# Minibinder mutations against a bacterial GCN5-related N-acetyltransferase

Target, a bacterial GCN5-related N-acetyltransferase: MKGFPCVPGPDLVVSLHTRRLILDPLDVADAAAVFRYRSLPSVRRFQMWEPGSPEEVASFLREPGRREWETPGVWHQLGLRERGGGALVGDCGFRCPVEDPRQGEIGITLAPEAQGKGLAAEALRALLEYLFVRRGMHRVFGSVDPENRPCRNLLHRVGMRQEAHFVSSLWFKGAWVDDLVFAMLEREHEPMGERL

Starting binder: AIIVLRRIYPDGRVRRVEIEDRGDPEIAILLRAVRLSLGSGWSRPSRVDYQFDVRDDSGRTIHAPVDLVPEQREIAERLLS

Predicted structure:
């Protein structure tokens, strides 16, 4: 009971602000942009979700349960928008496991042209702050392919620890692959402004 | 739509069923769970025992591990039995 934060009402908008970004819910109007960067071979290589058209993305974004932010088992998606022009440069999200929603799984995808500028770390720090401070999570974790070195480096940069390497344990695109798990506990999280 | 549902056990044993969806309401519930399980790109749901392969109208197959809530789990187990 105590590990279950209050559920926001339907259509409650999550909006996270950073120096260069606004993180807010992906919207059907974003479908073409999301499809563009997620369909690129370098981006889709490590991703389970492989949309086949902008219409498929719109359909996924339209699904009613997507905005019920407290629902376990569902990936809740935020667009990463640059301040000033509002250009969508990627998306990130979180999911609360059904067996224990005091934990949060996270993920992030950037369009290639937005990579290498620190935007992913900036977005993840805001997401971690939200999950630990506002949602009261005990633990946040992420799963990454061992060959995805940029993502591994990113998770280290935001203060997450690699705590597991699962060998040949994930059924992914027709094959068994390895899986790395990075995690952070609430007691390990340094709120924004305490990093010196 | 053709659906392959798998339950994978810790010892590596797999139960499997193939379903042709013809508008069954219970299948629609599971397909909604599949759609909601897709999103961010590092998809390893920890300790998720159920996996779906869903062949869409274009012939493309969606592969999804899905973290089922109790009602959905009951439907899945009936289908696998």
């Amino acid at each position: 009971m105590k590990g279950f934060p209050c559920v926001p009402g339907p259509d409650l908008v999550v909006s996270l602000h950073t120096r260069r970004l606004i993180l807010d819910p992906l919207d059907v109007a974003d479908a073409a942009a999301v499809f563009r960067y997620r369909s690129l071979p370098s981006v889709r290589r490590f991703q389970m979700w492989e949309p086949g058209s902008p219409e498929e993305v719109a359909s996924f974004l339209r699904e009613p349960g997507r905005r019920e932010w407290e629902t376990p088992g569902v990936w809740h998606q935020l667009g990463l928008r640059e301040r000033g022009g509002g250009a969508l440069v990627g998306d990130c999200g979180f999911r609360c496991p059904v067996e224990d929603p005091r934990q949060g799984e996270i993920g992030i995808t950037l369009a290639p042209e937005a990579q290498g500028k620190g935007l992913a770390a900036e977005a993840l720090r805001a997401l971690l702050e939200y999950l630990f401070v506002r949602r009261g999570m005990h633990r946040v974790f992420g799963s990454v392919d061992p060959e995805n070195r940029p993502c591994r480096n990113l998770l280290h940069r935001v203060g997450m620890r690699q705590e597991a390497h699962f060998v040949s344990s994930l059924w992914f695109k027709g094959a068994w692959v390895d899986d790395l798990v990075f995690a952070m506990l609430e007691r390990e999280h340094e709120p924004m402004g305490e990093r010196l | 739509a053709i659906i392959v549902l798998r339950r994978i056990y810790p010892d590596g044993r797999v139960r499997r069923v193939e379903i042709e969806d013809r508008g069954d309401p219970e299948i629609a519930i599971l397909l909604r769970a599949v759609r909601l399980s897709l999103g961010s790109g590092w998809s390893r749901p920890s300790r998720v025992d159920y996996q779906f392969d869903v062949r869409d109208d274009s012939g493309r197959t969606i592969h999804a591990p899905v973290d089922l809530v109790p009602e959905q789990r009951e439907i899945a187990e009936r289908l696998l039995s």

All structures here are modeled, and every effect on binding is an estimate that no experiment has tested.

## The binder's central loop

Under Pro45→Ser, predicted affinity for the target goes up. The proline has no steady contact, whereas serine hydrogen-bonds to target Trp75 and Glu105, reaching Glu105 through its backbone as well. Serine offers a hydroxyl and a backbone NH, both absent from proline, which probably suits this acidic site. Nearby, binder Ser40 loses its hydrogen bonds, while Gly39 gains one to target Gln77. This mutant becomes the current lead.

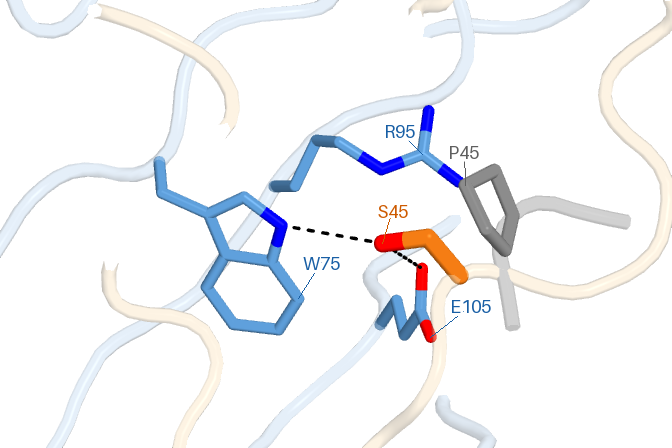
Pro45→Ser beside target Trp75, Arg95 and Glu105, with the old side chain gray, the new one orange and target residues blue. Here and below, any dashes link polar atoms that lie close in one sampled model; the text goes by what most predictions agree on, which may be fewer bonds.

Upon Ser45→Asp, the complex is predicted to form less readily. Aspartate gains a salt bridge to target Arg95 and keeps the backbone bond to Glu105, but it loses serine's side-chain hydrogen bonds and brings a negative charge close to Glu105. That repulsion and the lost bonds seem to outweigh the bridge, so Ser45 stays.

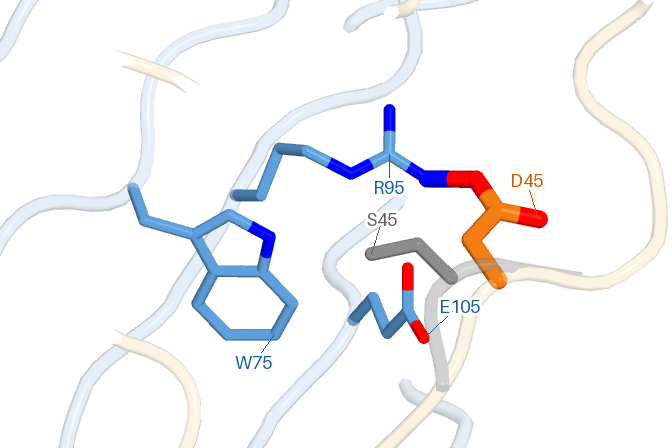
Ser45→Asp with target Trp75, Arg95 and Glu105.

Per the model, Trp42→Phe probably enhances recognition of the target. Tryptophan sits in a largely hydrophobic pocket formed by target Gly107, Ile108, Gly142, Val144, Cys151 and Leu155. Phenylalanine keeps most of this packing, trades Gly142 for Ile106 and gives up a hydrogen bond to the Ile108 backbone. The smaller ring may simply fit better, and it is carried forward.

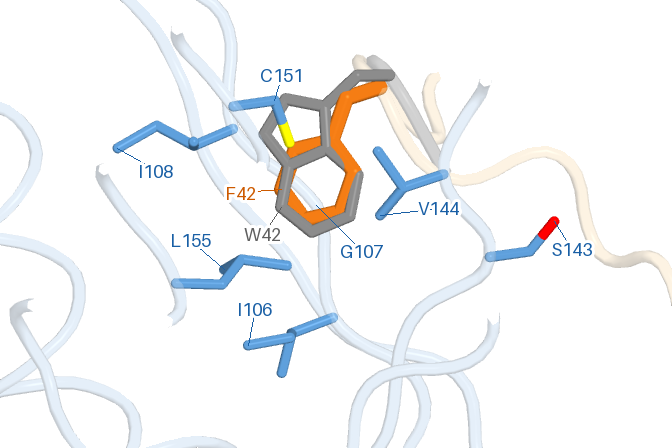
Trp42→Phe among target Ile106, Gly107, Ile108, Val144, Cys151 and Leu155.

Assuming the binder acquires Phe42→Glu/Arg47→Lys/Asp67→Glu, the complex is expected to be far less stable. The mutant cannot be placed reliably on the target, so its contacts are unknown. In the current lead, Phe42 fills the pocket, Arg47 grazes target Phe166 and Asp67 forms a salt bridge with target Arg95. Burying a charge in the pocket is a likely problem, though no mutation is tested separately. None is kept.

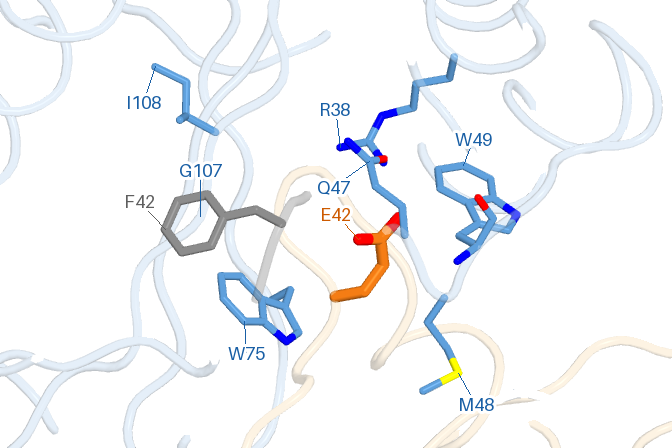
Phe42→Glu, with the mutant laid onto the earlier design's pose, near target Arg38, Trp75, Gly107 and Ile108.

Under Arg35→Leu/Phe42→Leu/Ser45→Pro, computed affinity goes down sharply. Leu35 still rests against target Phe60 and Glu63 but cannot form arginine's salt bridge to Glu63. Leu42 no longer reaches target Ile108, Val144 or Leu155, and Pro45 lies against Glu105 without hydrogen-bonding to it. The proline reverses an earlier gain, but the loss cannot be apportioned among the three, and the current lead stands.

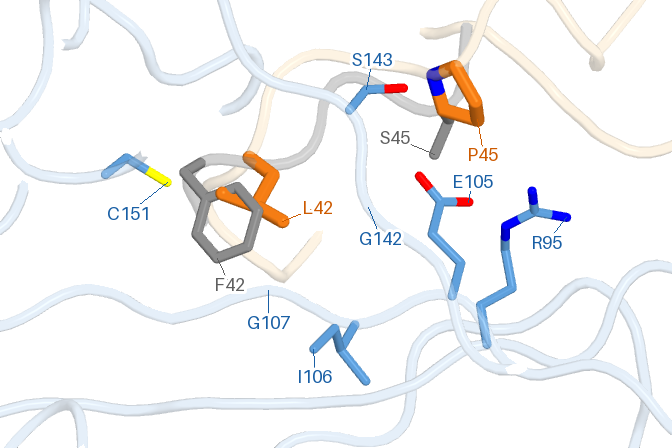
Phe42→Leu and Ser45→Pro with target Glu105, Ile106, Gly107, Gly142 and Cys151.

## The strand facing target Trp171

Upon Gln51→Lys, the modeled complex forms more readily. Glutamine only brushes target Trp171, and lysine only brushes target Leu170. Elsewhere, binder Arg60 comes to rest against target Gly52. These light contacts do not explain the gain, but the mutant becomes the current lead.

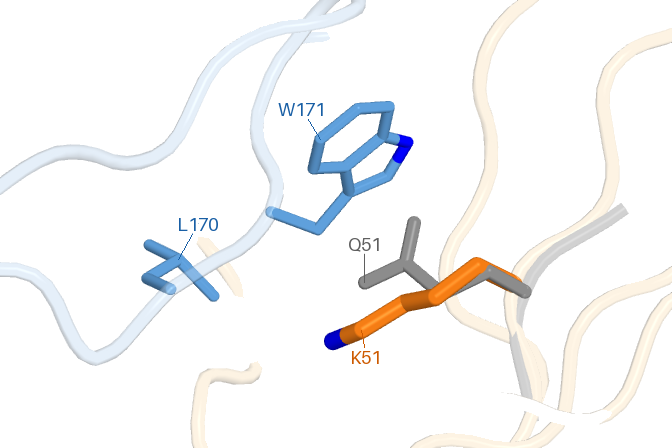
Gln51→Lys near target Leu170 and Trp171.

Per the model, Asp53→Glu probably leaves recognition of the target intact. Neither residue makes a steady contact from this strand position, and the mutation preserves the charge while adding just one methylene group. The current lead keeps Asp53.

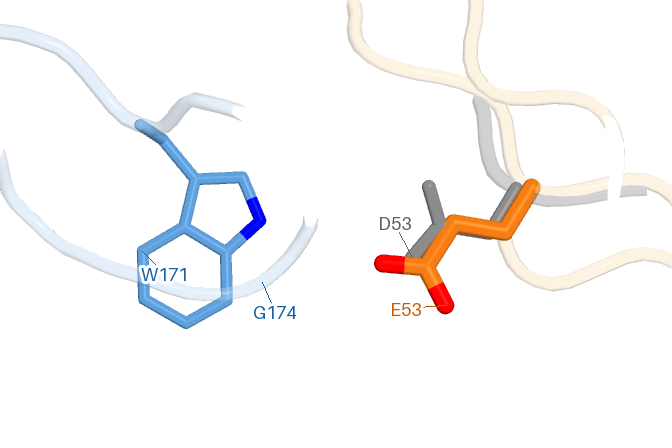
Asp53→Glu near target Trp171 and Gly174.

## The first helix and the loop that follows it

Assuming the binder acquires Arg32→Gln, the complex is predicted to be about as stable as before. In the current lead, this helix arginine hardly meets target Glu63. Glutamine lies against Glu63 and hydrogen-bonds both to it and to the backbone of target Pro64. The new bonds may only compensate for losing a positive charge near an acidic residue, and the mutation is not adopted.

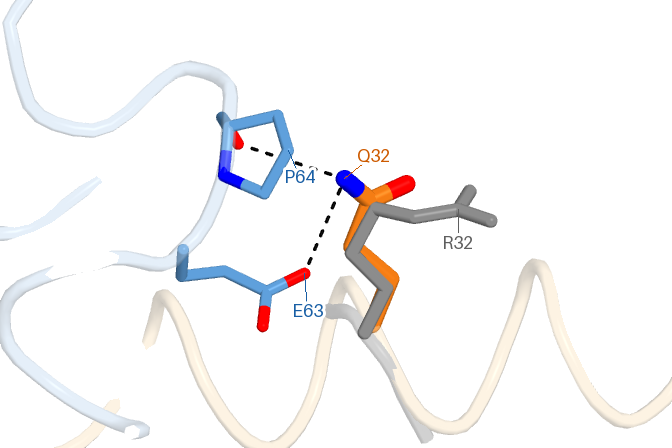
Arg32→Gln with target Glu63 and Pro64.

Under Ser46→Gly, predicted affinity holds steady. Serine hydrogen-bonds to target Ser143 and Asp179 and touches Leu170. Glycine retains only a link to Ser143, through its backbone, while binder Arg47 settles against target Phe166. The serine side chain appears dispensable, perhaps because its neighbor makes up the difference. The current lead is unchanged.

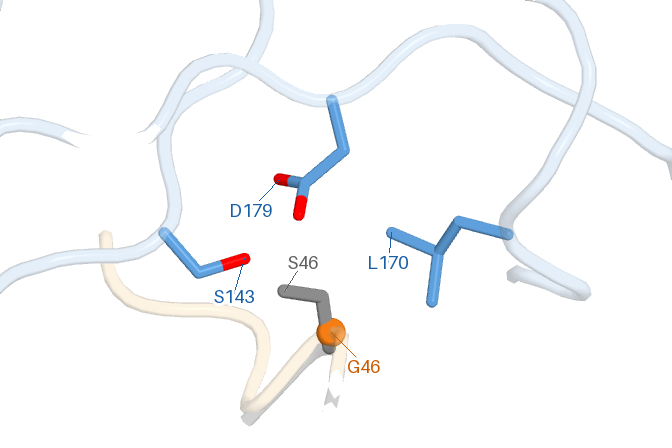
Ser46→Gly with target Ser143, Leu170 and Asp179.

## The second helix and the strand before it

Upon Gln72→Arg, the complex is predicted to form much less readily. Neither side chain has a steady contact with the target from this helix. Even so, binder Phe42 loses touch with target Ile106, and binder Arg44 loses its backbone pairing with target Ser143. The effect appears indirect, and the contacts do not show how it arises. Gln72 is retained.

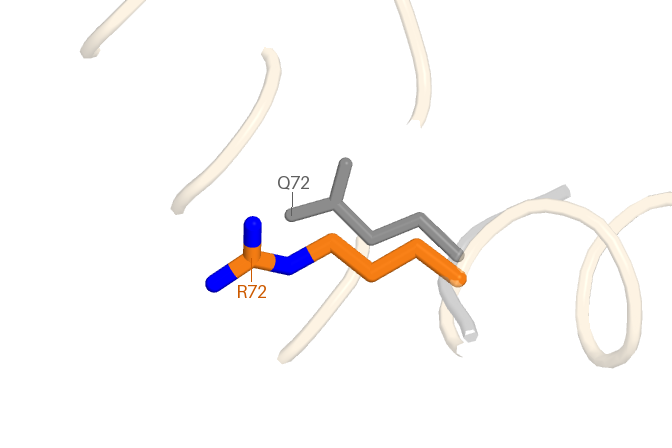
Gln72→Arg, with no target residue close enough to be drawn.

Per the model, Ala64→Ser probably impairs recognition of the target severely. This strand position has no steady contact before or after, yet the central loop rearranges. Binder Gly39 and Ser46 lose hydrogen bonds to target Gln77 and Ser143, respectively, while binder Ser37 and Ser40 gain other contacts. A polar hydroxyl might disturb the binder's own packing, though that is conjecture. Ala64 stays.

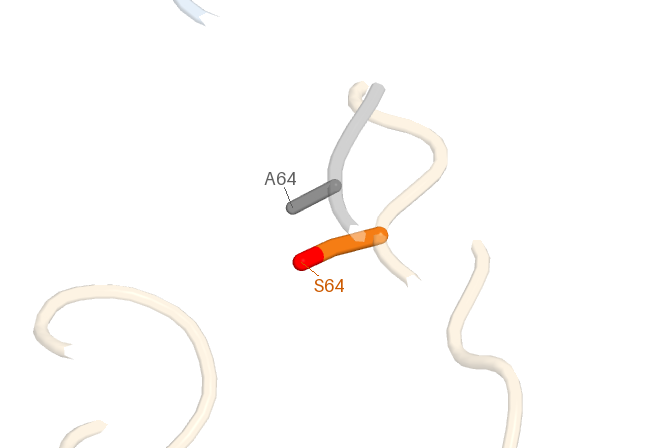
Ala64→Ser, which has no target residue near enough to show.

## The helix end and the loop contacts

Assuming the binder acquires Leu36→Ile, the complex is expected to be much less stable. Leucine packs against target Glu63, Gly65, Arg66 and Val74. Isoleucine keeps the backbone pairing with target Trp75 and adds a backbone bond to Arg66, but it no longer packs against Gly65 or Arg66. Branching closer to the backbone probably fits this surface less well and is also less favorable in a helix. The current lead keeps leucine.

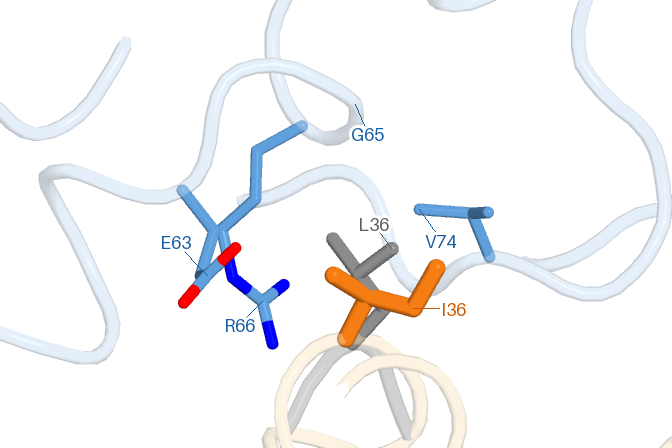
Leu36→Ile with target Glu63, Gly65, Arg66 and Val74.

Under Arg44→Tyr/Val48→Glu/Asp67→Trp, predicted affinity falls steeply, and no reliable binding arrangement emerges. In the current lead, Arg44 forms salt bridges with target Asp145 and Asp179 and lies along Leu170 and Phe172. Asp67 pairs with target Arg95, which Val48 only skims. Aromatic residues at 44 and 67 cannot supply those charge pairs, a plausible cause, although the mutations are not separated. The mutant is set aside.

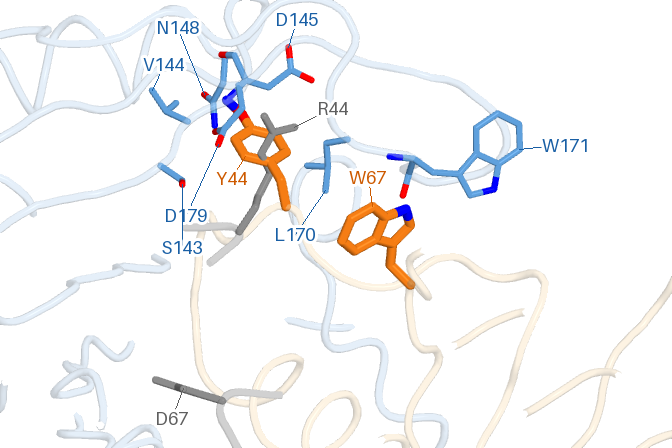
Arg44→Tyr and Asp67→Trp, shown with target residues including Ser143, Asp145, Leu170 and Asp179.

Upon Val14→Ser/Asp67→Trp/Leu68→Phe, the modeled complex forms far less readily, again without a dependable placement. In the current lead, Val14 has no steady contact and Leu68 just reaches target Val98. Asp67 does more, hydrogen-bonding to the Val98 backbone as well as pairing with Arg95. Every mutant that replaces Asp67 fares badly, but each carries other mutations, so its role remains an inference. None of these is carried forward.

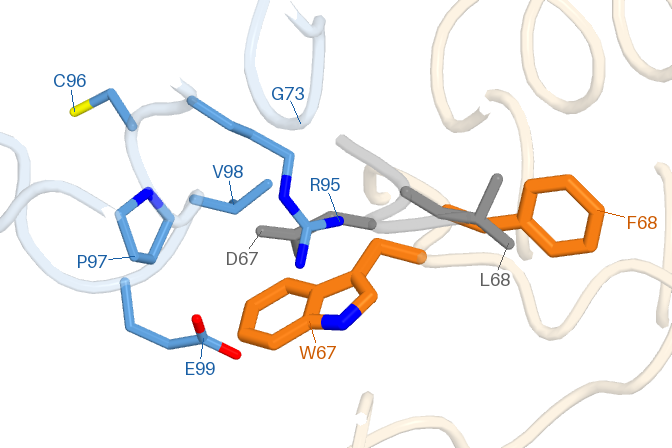
Asp67→Trp and Leu68→Phe near target Gly73, Arg95, Val98 and Glu99.

Per the model, Gly41→Gln probably impairs recognition of the target to a large degree. Glycine lies in light contact with target Arg38, Phe46, Gln47, Ile108 and Thr109, whereas glutamine presses against Trp75. Further along the loop, binder Arg44 and Ser45 lose their backbone bonds to target Ser143 and Glu105, respectively. There seems to be no room for this side chain unless the loop shifts, and Gly41 stays.

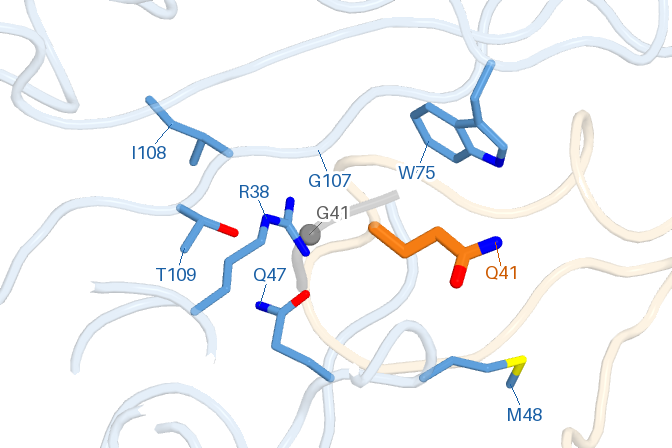
Gly41→Gln among target Arg38, Gln47, Trp75, Ile108 and Thr109.

## Helix, loop and strand together

Assuming the binder acquires Arg32→His/Ser46→Gly/Asp53→Glu, the complex is predicted to be more stable. His32 hydrogen-bonds to target Glu63 and packs against Glu63 and Pro64, where arginine made only glancing contact. Gly46 again exchanges serine's contacts for a backbone bond to target Ser143. Glu53 now hydrogen-bonds to target Trp171, which it did not do as a single mutation. Binder Arg47 also engages target Phe166 and Ser169, and binder Val14 meets target Trp176. The mutations at 46 and 53 are each neutral alone and His32 is never tested alone, so the gain could come from histidine or from the combination. All three are kept.

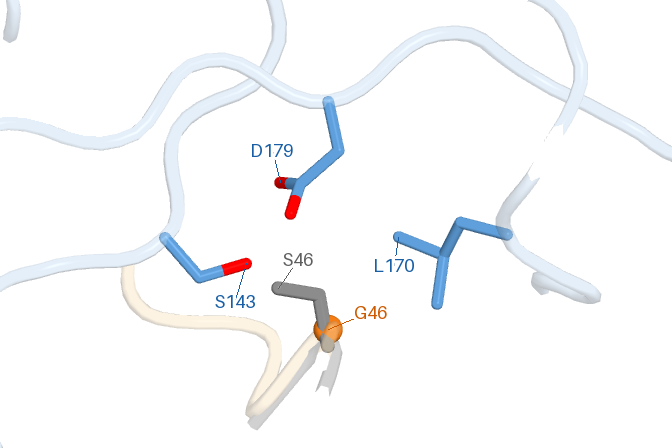
Ser46→Gly in the combined mutant, with target Ser143, Leu170 and Asp179.

## What the target wants from a binder

That last mutant is the best overall. It carries Arg32→His/Trp42→Phe/Pro45→Ser/Ser46→Gly/Gln51→Lys/Asp53→Glu, has a confidently modeled interface and is predicted to bind far better than the starting design.

Final binder: AIIVLRRIYPDGRVRRVEIEDRGDPEIAILLHAVRLSLGSGFSRSGRVDYKFEVRDDSGRTIHAPVDLVPEQREIAERLLS

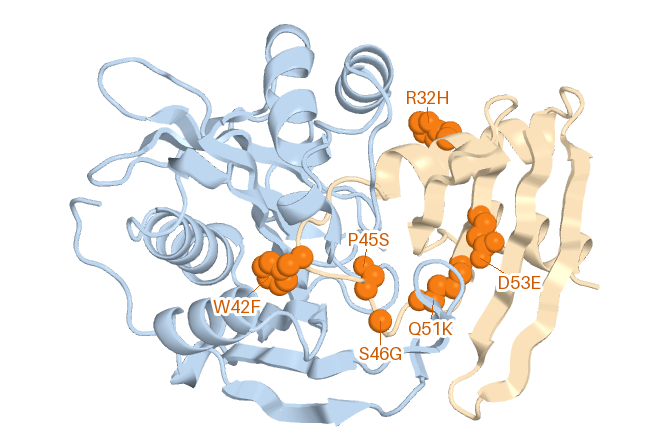
The whole final complex, with the target pale blue, the binder pale orange and side chains that differ from the start as orange spheres.

The predictions favor a binder whose central loop carries much of the interface. Phenylalanine at binder position 42 suits the pocket lined by target Ile106, Ile108, Val144, Cys151 and Leu155 better than tryptophan does. Position 41 favors glycine over a bulky polar residue. Position 45 favors a small, neutral hydrogen-bond donor for target Glu105, with serine preferred to proline and aspartate.

Around that loop, the models favor leucine over isoleucine at binder position 36, against target Arg66 and Val74. They also retain complementary charges: binder Arg35 with target Glu63, Arg44 with target Asp145 and Asp179, and Asp67 with target Arg95. The evidence for these pairs comes only from contacts and combined mutations. Binder positions 32, 46 and 53 are more tolerant, with histidine, glycine and glutamate favored together, and lysine is favored at 51 for unclear reasons.

The predictions argue against an acidic side chain beside target Glu105, extra bulk at binder position 41 and, less directly, a charged or smaller aliphatic residue in the pocket. They also favor leaving binder Ala64 and Gln72 in place, since even positions with no steady target contact can matter greatly to modeled binding.